Designing a minibinder against 3-mercaptopyruvate sulfurtransferase

The target is 3-mercaptopyruvate sulfurtransferase, a sulfur-transferring enzyme, here from Actinomycetes and possibly represented by just one domain. The site centers on a helix rich in alanine and valine, bordered by loops that offer backbone hydrogen-bonding groups and several arginines.

The target sequence is: MQQNGVARVSRGPVLLDARAGERFRGEVEPVDPRAGHIPGATSAPTADNLDGRGRFLDPETLRARFARLGAVPDSRVVVYCGSGVTAAHEVAALASIGVEAALYAGSWSQWSADPGRAVATGA

The starting binder, 88 residues long, is: MTPLDAFKEYLRMLFGDNLTDEQKEFIFQILLDASADLERAKDRSPEEFFEELKRFVREEAEEDPDVAEHRELFEANIDEMIERLRAQ

The two are predicted to dock like this:
């Protein structure tokens, strides 16, 4: 860890929320007890990996998208979502651009069920 | 051909040559971990596995709005793979 006397730099993993953006923002929550996302997570909906025909975006477009979210081949990336289908697709999209991602298996369901855990809303 | 071999072809259909065999196997395991029915189907015919995968998508769509929003797209890709398997 590097300290330079001005600010401390965080070095935690990139945490991607693969759920729909409106669930991430806390605008709707049809499934789980609390609306929002895990604090520090970045919204990376699986649907945004698709073009209008249901095919995955080309590798250059996917790479640019995930780079803007902090997910590049050198990153430690953890994904959470609401289902095995979306998990498989998000991991596949990341793998197609060279990013190896781990899954947080408890997902939003486990996090939101614990009243002692903080929840974030908005972008 | 095994369900795993067919699933690797399915991922190639979706992503071309951008995934390694190890990555494809990891993705396959994600689905098996998520569904006992898929775990059981992994040792059956490839067509049976993909029919079960289609059923799994429908089941998840009933409980997960993210899946429901794109169910038809997921099912269309699965159906294309089933058509390829039947043509063999």
């Amino acid at each position: 860890m590097q300290q330079n006397g001005v600010a401390r730099v965080s070095r935690g993993p990139v945490l991607l929320d693969a759920r729909a953006g409106e669930r991430f923002r806390g605008e709707v929550e049809p499934v789980d007890p609390r609306a929002g996302h895990i604090p520090g997570a970045t919204s990376a909906p699986t649907a945004d990996n698709l073009d209008g025909r249901g095919r995955f975006l080309d590798p250059e477009t996917l790479r640019a998208r995930f780079a803007r979210l902090g997910a590049v081949p050198d990153s430690r990336v953890v994904v959470y979502c609401g289902s095995g289908v979306t998990a498989a697709h998000e991991v596949a999209a990341l793998a197609s651009i060279g990013v190896e991602a781990a899954l947080y298996a408890g997902s939003w369901s486990q996090w939101s069920a614990d009243p002692g855990r903080a929840v974030a809303t908005g972008a | 051909m095994t369900p795993l071999d067919a699933f690797k072809e399915y991922l190639r259909m979706l992503f071309g040559d951008n995934l390694t065999d190890e990555q494809k196997e990891f993705i396959f395991q994600i689905l098996l971990d998520a569904s006992a029915d898929l775990e059981r189907a992994k040792d059956r015919s490839p067509e049976e596995f993909f029919e079960e995968l289609k059923r799994f998508v429908r089941e998840e769509a009933e409980e997960d709005p993210d899946v429901a929003e794109h169910r038809e797209l997921f099912e269309a890709n699965i159906d294309e793979m089933i058509e390829r398997l039947r043509a063999q």

Every structure here is predicted, and every verdict on binding is computed from those structures rather than measured.

At the start, binder residues from L14 to L31, spanning helix 1, a loop and helix 2, rest mainly on the target helix from A87 to S96. Binder helix 4 meets target S83 to V85, and helix 5 reaches the neighboring loops. Each candidate makes one or more substitutions in the working design, the best binder so far, and is compared with it.

What does F to W at position 26, in binder helix 2, do? Predicted affinity stays about the same. Phenylalanine rests against target V91, and the larger tryptophan keeps that contact while reaching target A101. There seems to be room for a bigger ring but little reward for it, and the working design keeps F26.

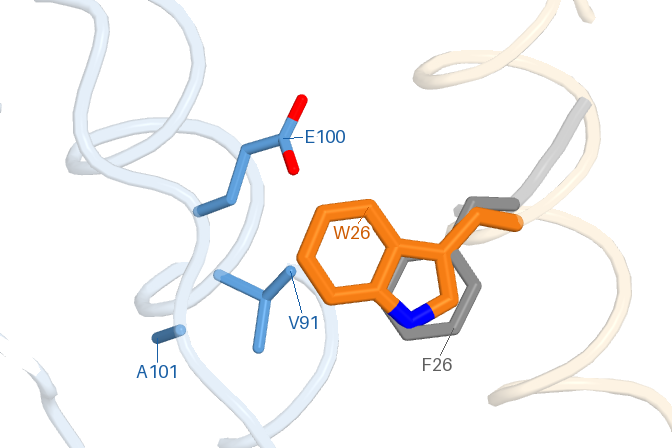
F to W at binder position 26 is shown near target V91, E100 and A101, with the old side chain gray, the new one orange and target residues blue. Here and below, any dashes link polar atoms that lie close in one sampled model; the description keeps to bonds found in a majority of the models.

How does L to T at position 19, in the loop after binder helix 1, fare? It is predicted to be harmless, though no improvement. The smaller, more polar threonine touches target A95 and S96 just as leucine does, and binder I27 picks up target V91. A full leucine appears unnecessary here, but the working design is unchanged.

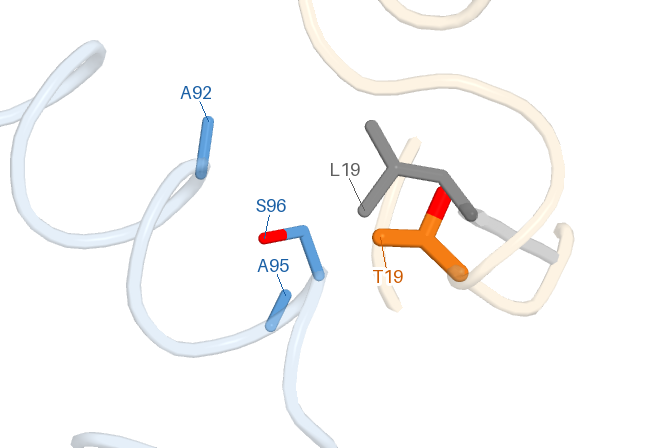
L to T at binder position 19 is shown with target A92, A95 and S96.

What about N to G at position 18, in that loop, together with D to E at position 66, in helix 5? This candidate is a poorer predicted binder and is dropped. Glycine gives up most of asparagine's contact with target S96. The longer glutamate keeps a hydrogen bond to the backbone of target A20 and adds one to A47, but loses aspartate's packing against target R19 and A20 and its salt bridge to R23. Either substitution could be responsible.

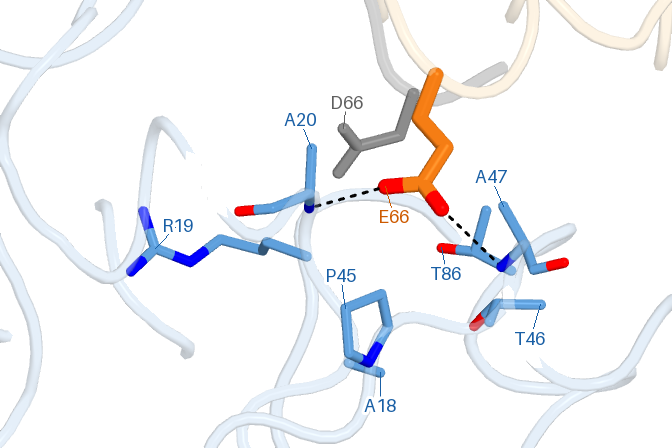
D to E at binder position 66 is shown among target residues including R19, A20 and A47.

What follows from F to R at position 15, in binder helix 1? It is predicted to destabilize the complex severely. Phenylalanine lies among target F56, A92, A93 and S96, whereas the arginine variant cannot be placed reliably on the target. A likely reason is the cost of burying a charge in this largely nonpolar patch. The candidate is discarded.

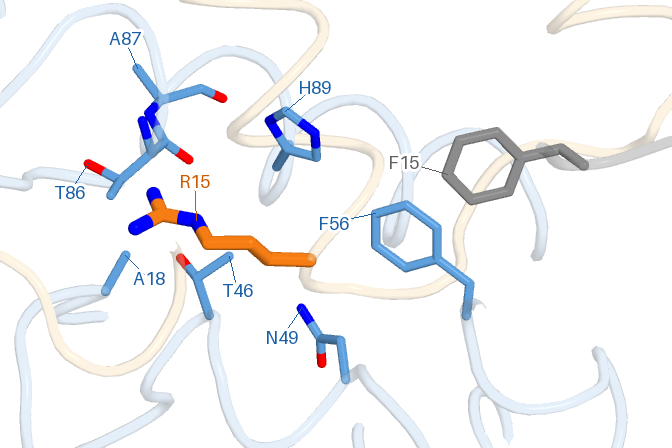
F to R at binder position 15 is laid onto the earlier design's pose, with target residues including N49, F56 and H89.

How does Q to L at position 23, in binder helix 2, compare? Predicted affinity is lower, so Q23 stays. Leucine retains glutamine's contact with target A95 and adds target E100, while binder I27 gains target V91. These additions do not explain the decline, although a greasy side chain may be a poor neighbor for a charged glutamate.

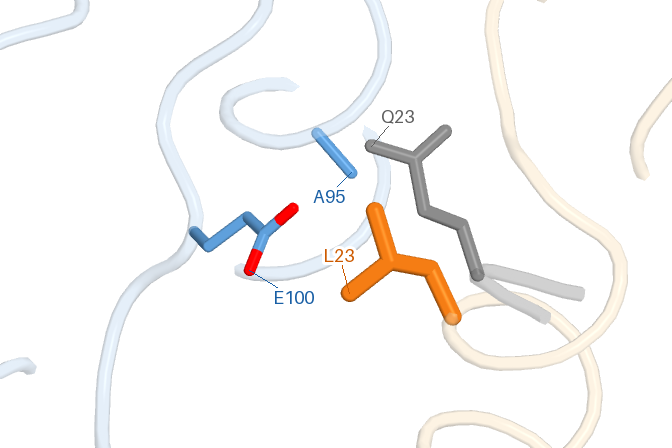
Q to L at binder position 23 appears beside target A95 and E100.

Does Q to R at position 88, the binder's C terminus, matter? The candidate performs about the same in silico and is not adopted. Neither side chain makes lasting contact with the target, so the added charge presumably has no partner there.

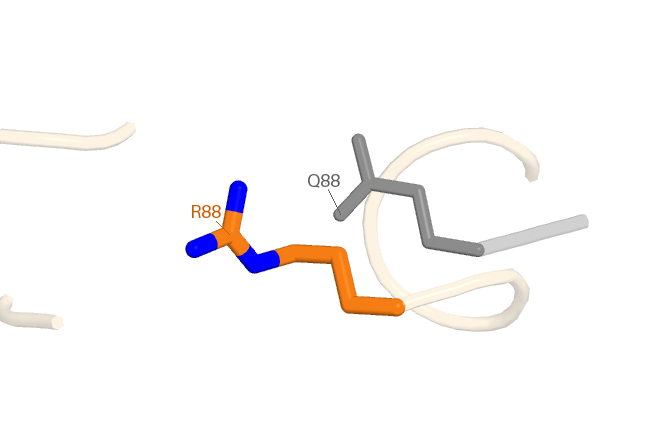
Q to R at binder position 88 is shown with no target residue near enough to draw.

What happens with I to S at position 30, in helix 2, plus N to Q at position 77, in helix 5? Predicted affinity is far lower, and neither is kept. Isoleucine covers target A87, A88, V91 and L103, while serine only grazes A88 and L103. Position 77 loses its faint contact with target G54. Binder L14, I27 and E60 also lose interactions with target F56, A88 and S83, respectively. Lost nonpolar packing at position 30 is a plausible cause, but the substitutions are not tested separately.

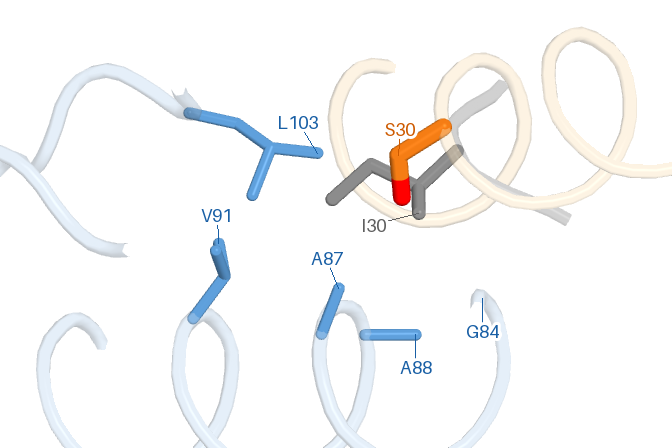
I to S at binder position 30 is shown with target G84, A87, A88, V91 and L103.

What comes of F to Y at position 56 and E to R at position 63, both in binder helix 4? Together they are predicted to stabilize the complex, and both enter the working design. Tyrosine preserves the ring's contact with target V85 and adds a hydrogen bond to the backbone of target G84. Where glutamate merely brushes target V31, arginine bonds to the backbone of target G82. Binder H70 gains target L50, while binder E60 lets go of target S83 and G84. Glycines leave their backbone accessible, which may suit both new donors, though neither can be credited alone.

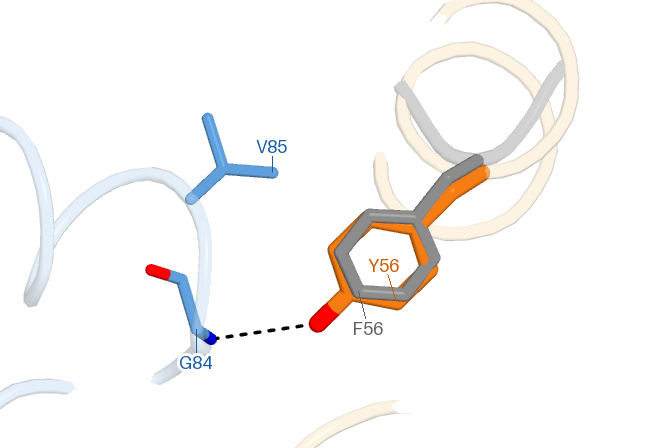
F to Y at binder position 56 appears beside target G84 and V85.

Where does H to I at position 70, in binder helix 5, lead? The candidate outperforms the working design in silico and replaces it. Both side chains touch target A47 and L50, and isoleucine may match these nonpolar partners better than polar histidine does. The benefit could also be indirect: binder E60 regains its hydrogen bond to target S83 and packs against V85, and binder N77 bonds to the backbone of target G54.

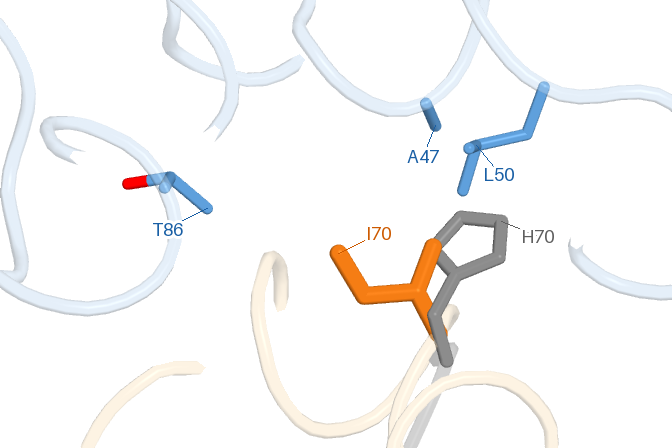
H to I at binder position 70 is shown with target A47, L50 and T86.

How does the binder's loop respond to L to Y at position 19? The substitution is predicted to be harmful, and L19 remains. Tyrosine keeps leucine's contacts with target A95 and S96 and adds packing and a backbone hydrogen bond at target A92. However, binder Q23 loses target A95, and binder E60 its packing against target V85. Since the smaller threonine is tolerated, the ring's bulk may be displacing its neighbors.

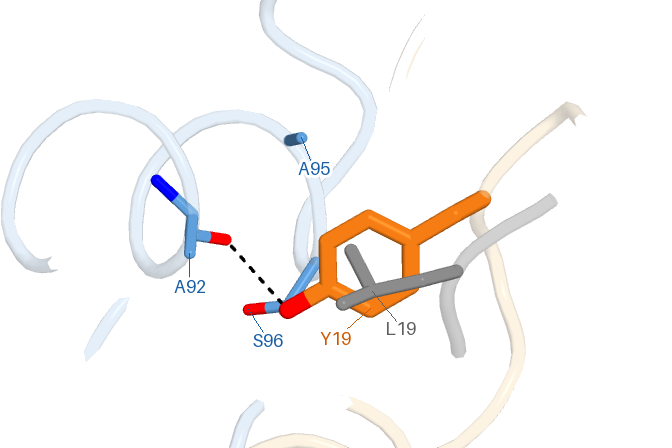
L to Y at binder position 19 is shown with target A92, A95 and S96.

What is the effect of Y to L at position 56, in binder helix 4? The candidate underperforms in silico, so tyrosine stays. Leucine still touches target V85 but has no hydroxyl to bond with target G84, and binder R63 loses its bond to target G82. New contacts from binder E60 to target S83 and V85 apparently do not compensate, suggesting that tyrosine supplies more than nonpolar bulk.

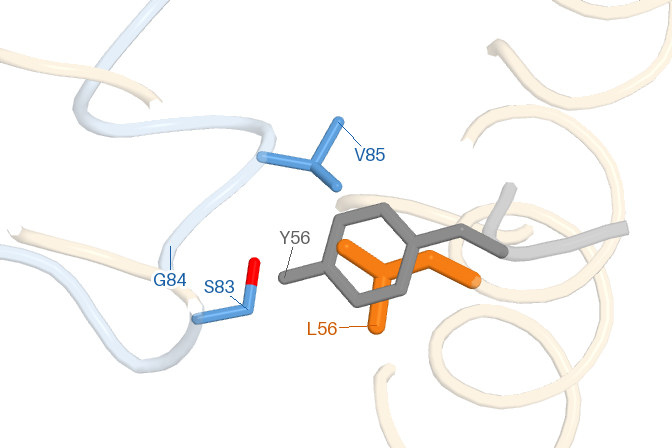
Y to L at binder position 56 appears with target S83, G84 and V85.

Does D to S at position 64, in the loop before binder helix 5, shift the result? Predicted affinity is essentially unchanged, and D64 is retained. Aspartate's salt bridge with target R23 gives way to a glancing contact, and binder E60 stops packing against target V85. The bridge may be worth little, as is common when water competes for the charges.

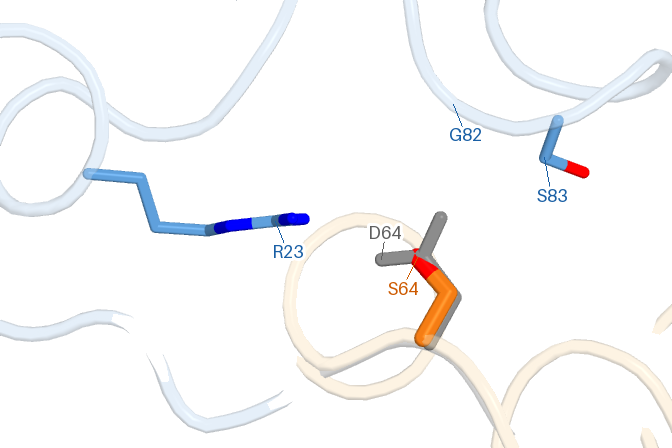
D to S at binder position 64 is shown with target R23, G82 and S83.

How does F to I at position 15, in binder helix 1, turn out? It is predicted to be helpful and joins the working design. Isoleucine keeps target F56 and S96 while giving up A92 and A93. Binder L14 now forms a backbone-to-backbone hydrogen bond with target F56, binder L73 touches target G52, and binder N77 bonds to the backbone of target R53. Meanwhile, binder V57 and E60 lose packing against target V85, and binder I70 against target A47. A smaller side chain that remains nonpolar may let the binder settle closer to the target's G52 to F56 loop.

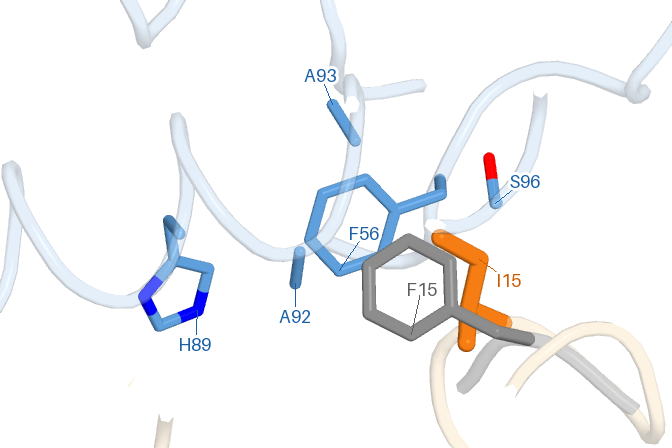
F to I at binder position 15 is shown with target F56, H89, A92, A93 and S96.

What do L to R at position 73 and F to Y at position 74 do in binder helix 5? The pair is predicted to be neutral and is not carried forward. Arginine lies along target G52, R53 and G54 as leucine does, adding a hydrogen bond to the backbone of target D51. Tyrosine keeps phenylalanine's contacts with target V85 and H89 but loses L50. Gain and loss may cancel, or both may be small.

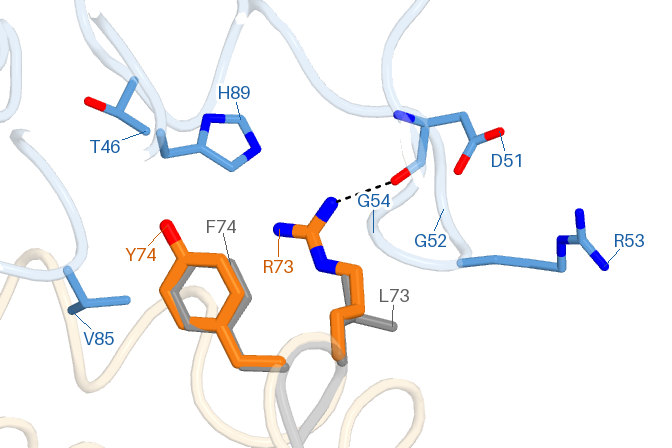
L to R at binder position 73 and F to Y at position 74 are shown with target residues including D51 to G54, V85 and H89.

What results from I to V at position 30, in binder helix 2? The candidate is a comparable predicted binder, leaving I30 in place. Valine holds on to target A88 and L103 and trades V91 for A87. A slightly shorter branched, nonpolar side chain seems able to cover this patch.

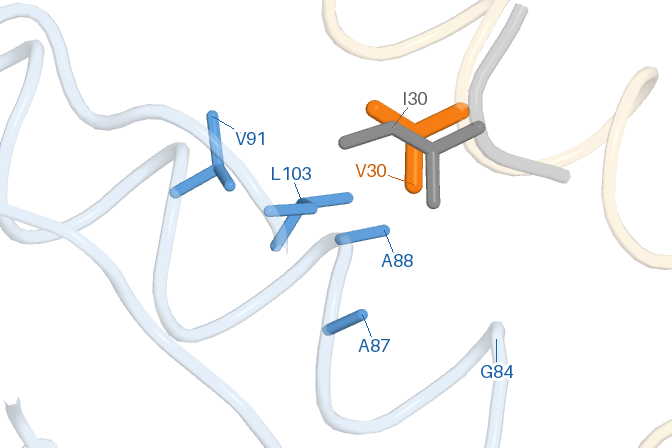
I to V at binder position 30 appears with target G84, A87, A88, V91 and L103.

And F to M at position 26, in the same helix? Predicted affinity hardly moves, and F26 stays. Methionine only skims target V91, against which phenylalanine packs. With tryptophan also making no difference earlier, this contact probably contributes little.

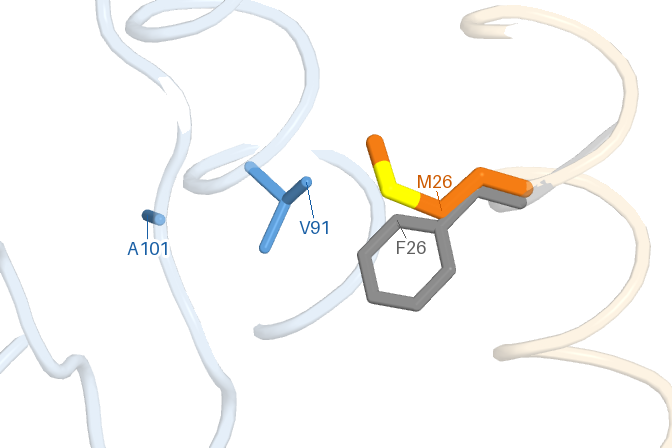
F to M at binder position 26 is shown beside target V91 and A101.

How does M to Y at position 13, in binder helix 1, perform? It is level with the working design in silico and is set aside. Methionine scarcely reaches target R55, whereas tyrosine packs against it and forms a hydrogen bond. But binder N77 and E80 lose their own interactions with that arginine, including a salt bridge, so it appears simply to exchange partners.

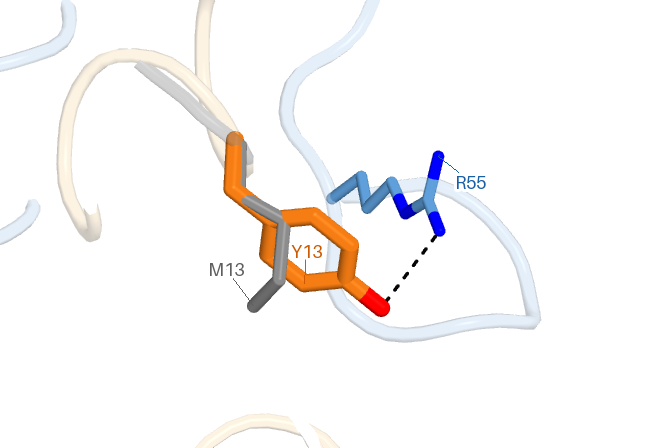
M to Y at binder position 13 appears next to target R55.

What happens when I to V at position 15 accompanies I to Y at position 30? The candidate is a far poorer predicted binder and is rejected. In helix 1, valine keeps target F56 but loses S96. In helix 2, tyrosine trades target V91 for A87. Binder M13 gains target R55, but binder I27 leaves target A88, and binder Y56 and R63 lose their bonds to the target backbone. Valine at position 30 makes the same trade harmlessly, so tyrosine's bulk may be prying the surfaces apart, though the shorter residue at 15 could share the blame.

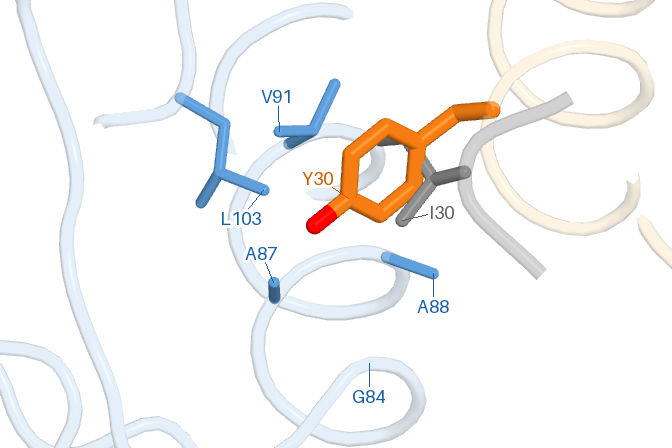
I to Y at binder position 30 is shown with target G84, A87, A88, V91 and L103.

What does D to Q at position 66, in binder helix 5, bring? The complex is predicted to be about as stable as before, and D66 remains. Aspartate's salt bridge to target R23 and backbone bond to A20 are replaced by bonds to the backbone of target A18, T46 and A47. Binder D64 also loses its bridge to target R23, and packing shifts elsewhere. One polar network seems able to stand in for the other.

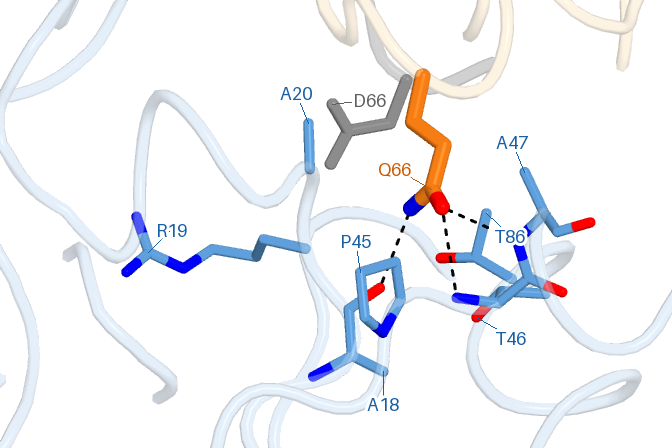
D to Q at binder position 66 is shown among target residues including A18, A20, T46 and A47.

The best design overall carries F to I at position 15, F to Y at position 56, E to R at position 63 and H to I at position 70. It is a far better predicted binder than the start, with a confidently modelled interface.

Its sequence is: MTPLDAFKEYLRMLIGDNLTDEQKEFIFQILLDASADLERAKDRSPEEFFEELKRYVREEAERDPDVAEIRELFEANIDEMIERLRAQ

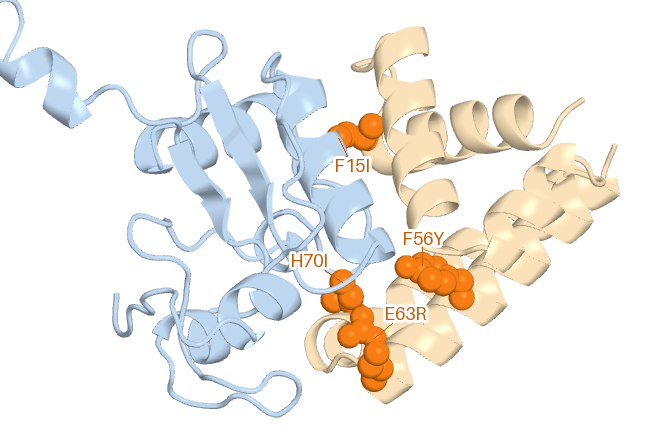
The whole final complex is shown with the target pale blue, the binder pale orange and side chains that differ from the start as orange spheres.

The predictions favor compact, nonpolar side chains against the target's alanine-rich helix and nearby F56. Binder position 15 does best with isoleucine, and position 30 accepts isoleucine or valine, with binder L14, I27 and L31 completing that surface. Isoleucine is also favored over histidine at binder position 70, although it is not a steady contact in the final model.

Around this core, the predictions favor hydrogen bonds to the target's loop backbones: tyrosine at binder position 56, paired with arginine at 63, reaches target G84 and G82, and binder N77 reaches target R53 and G54. Binder positions 26, 64 and 88 tolerate the alternatives tried, and 66 accepts glutamine.

The predictions disfavor arginine at binder position 15, tyrosine at 19 and leucine at 23 or 56. Serine and tyrosine at 30 are also suspect, though each appears only alongside another substitution. On this target, an added contact often leaves predicted affinity unchanged or lower, so each is best judged by what happens across the whole interface.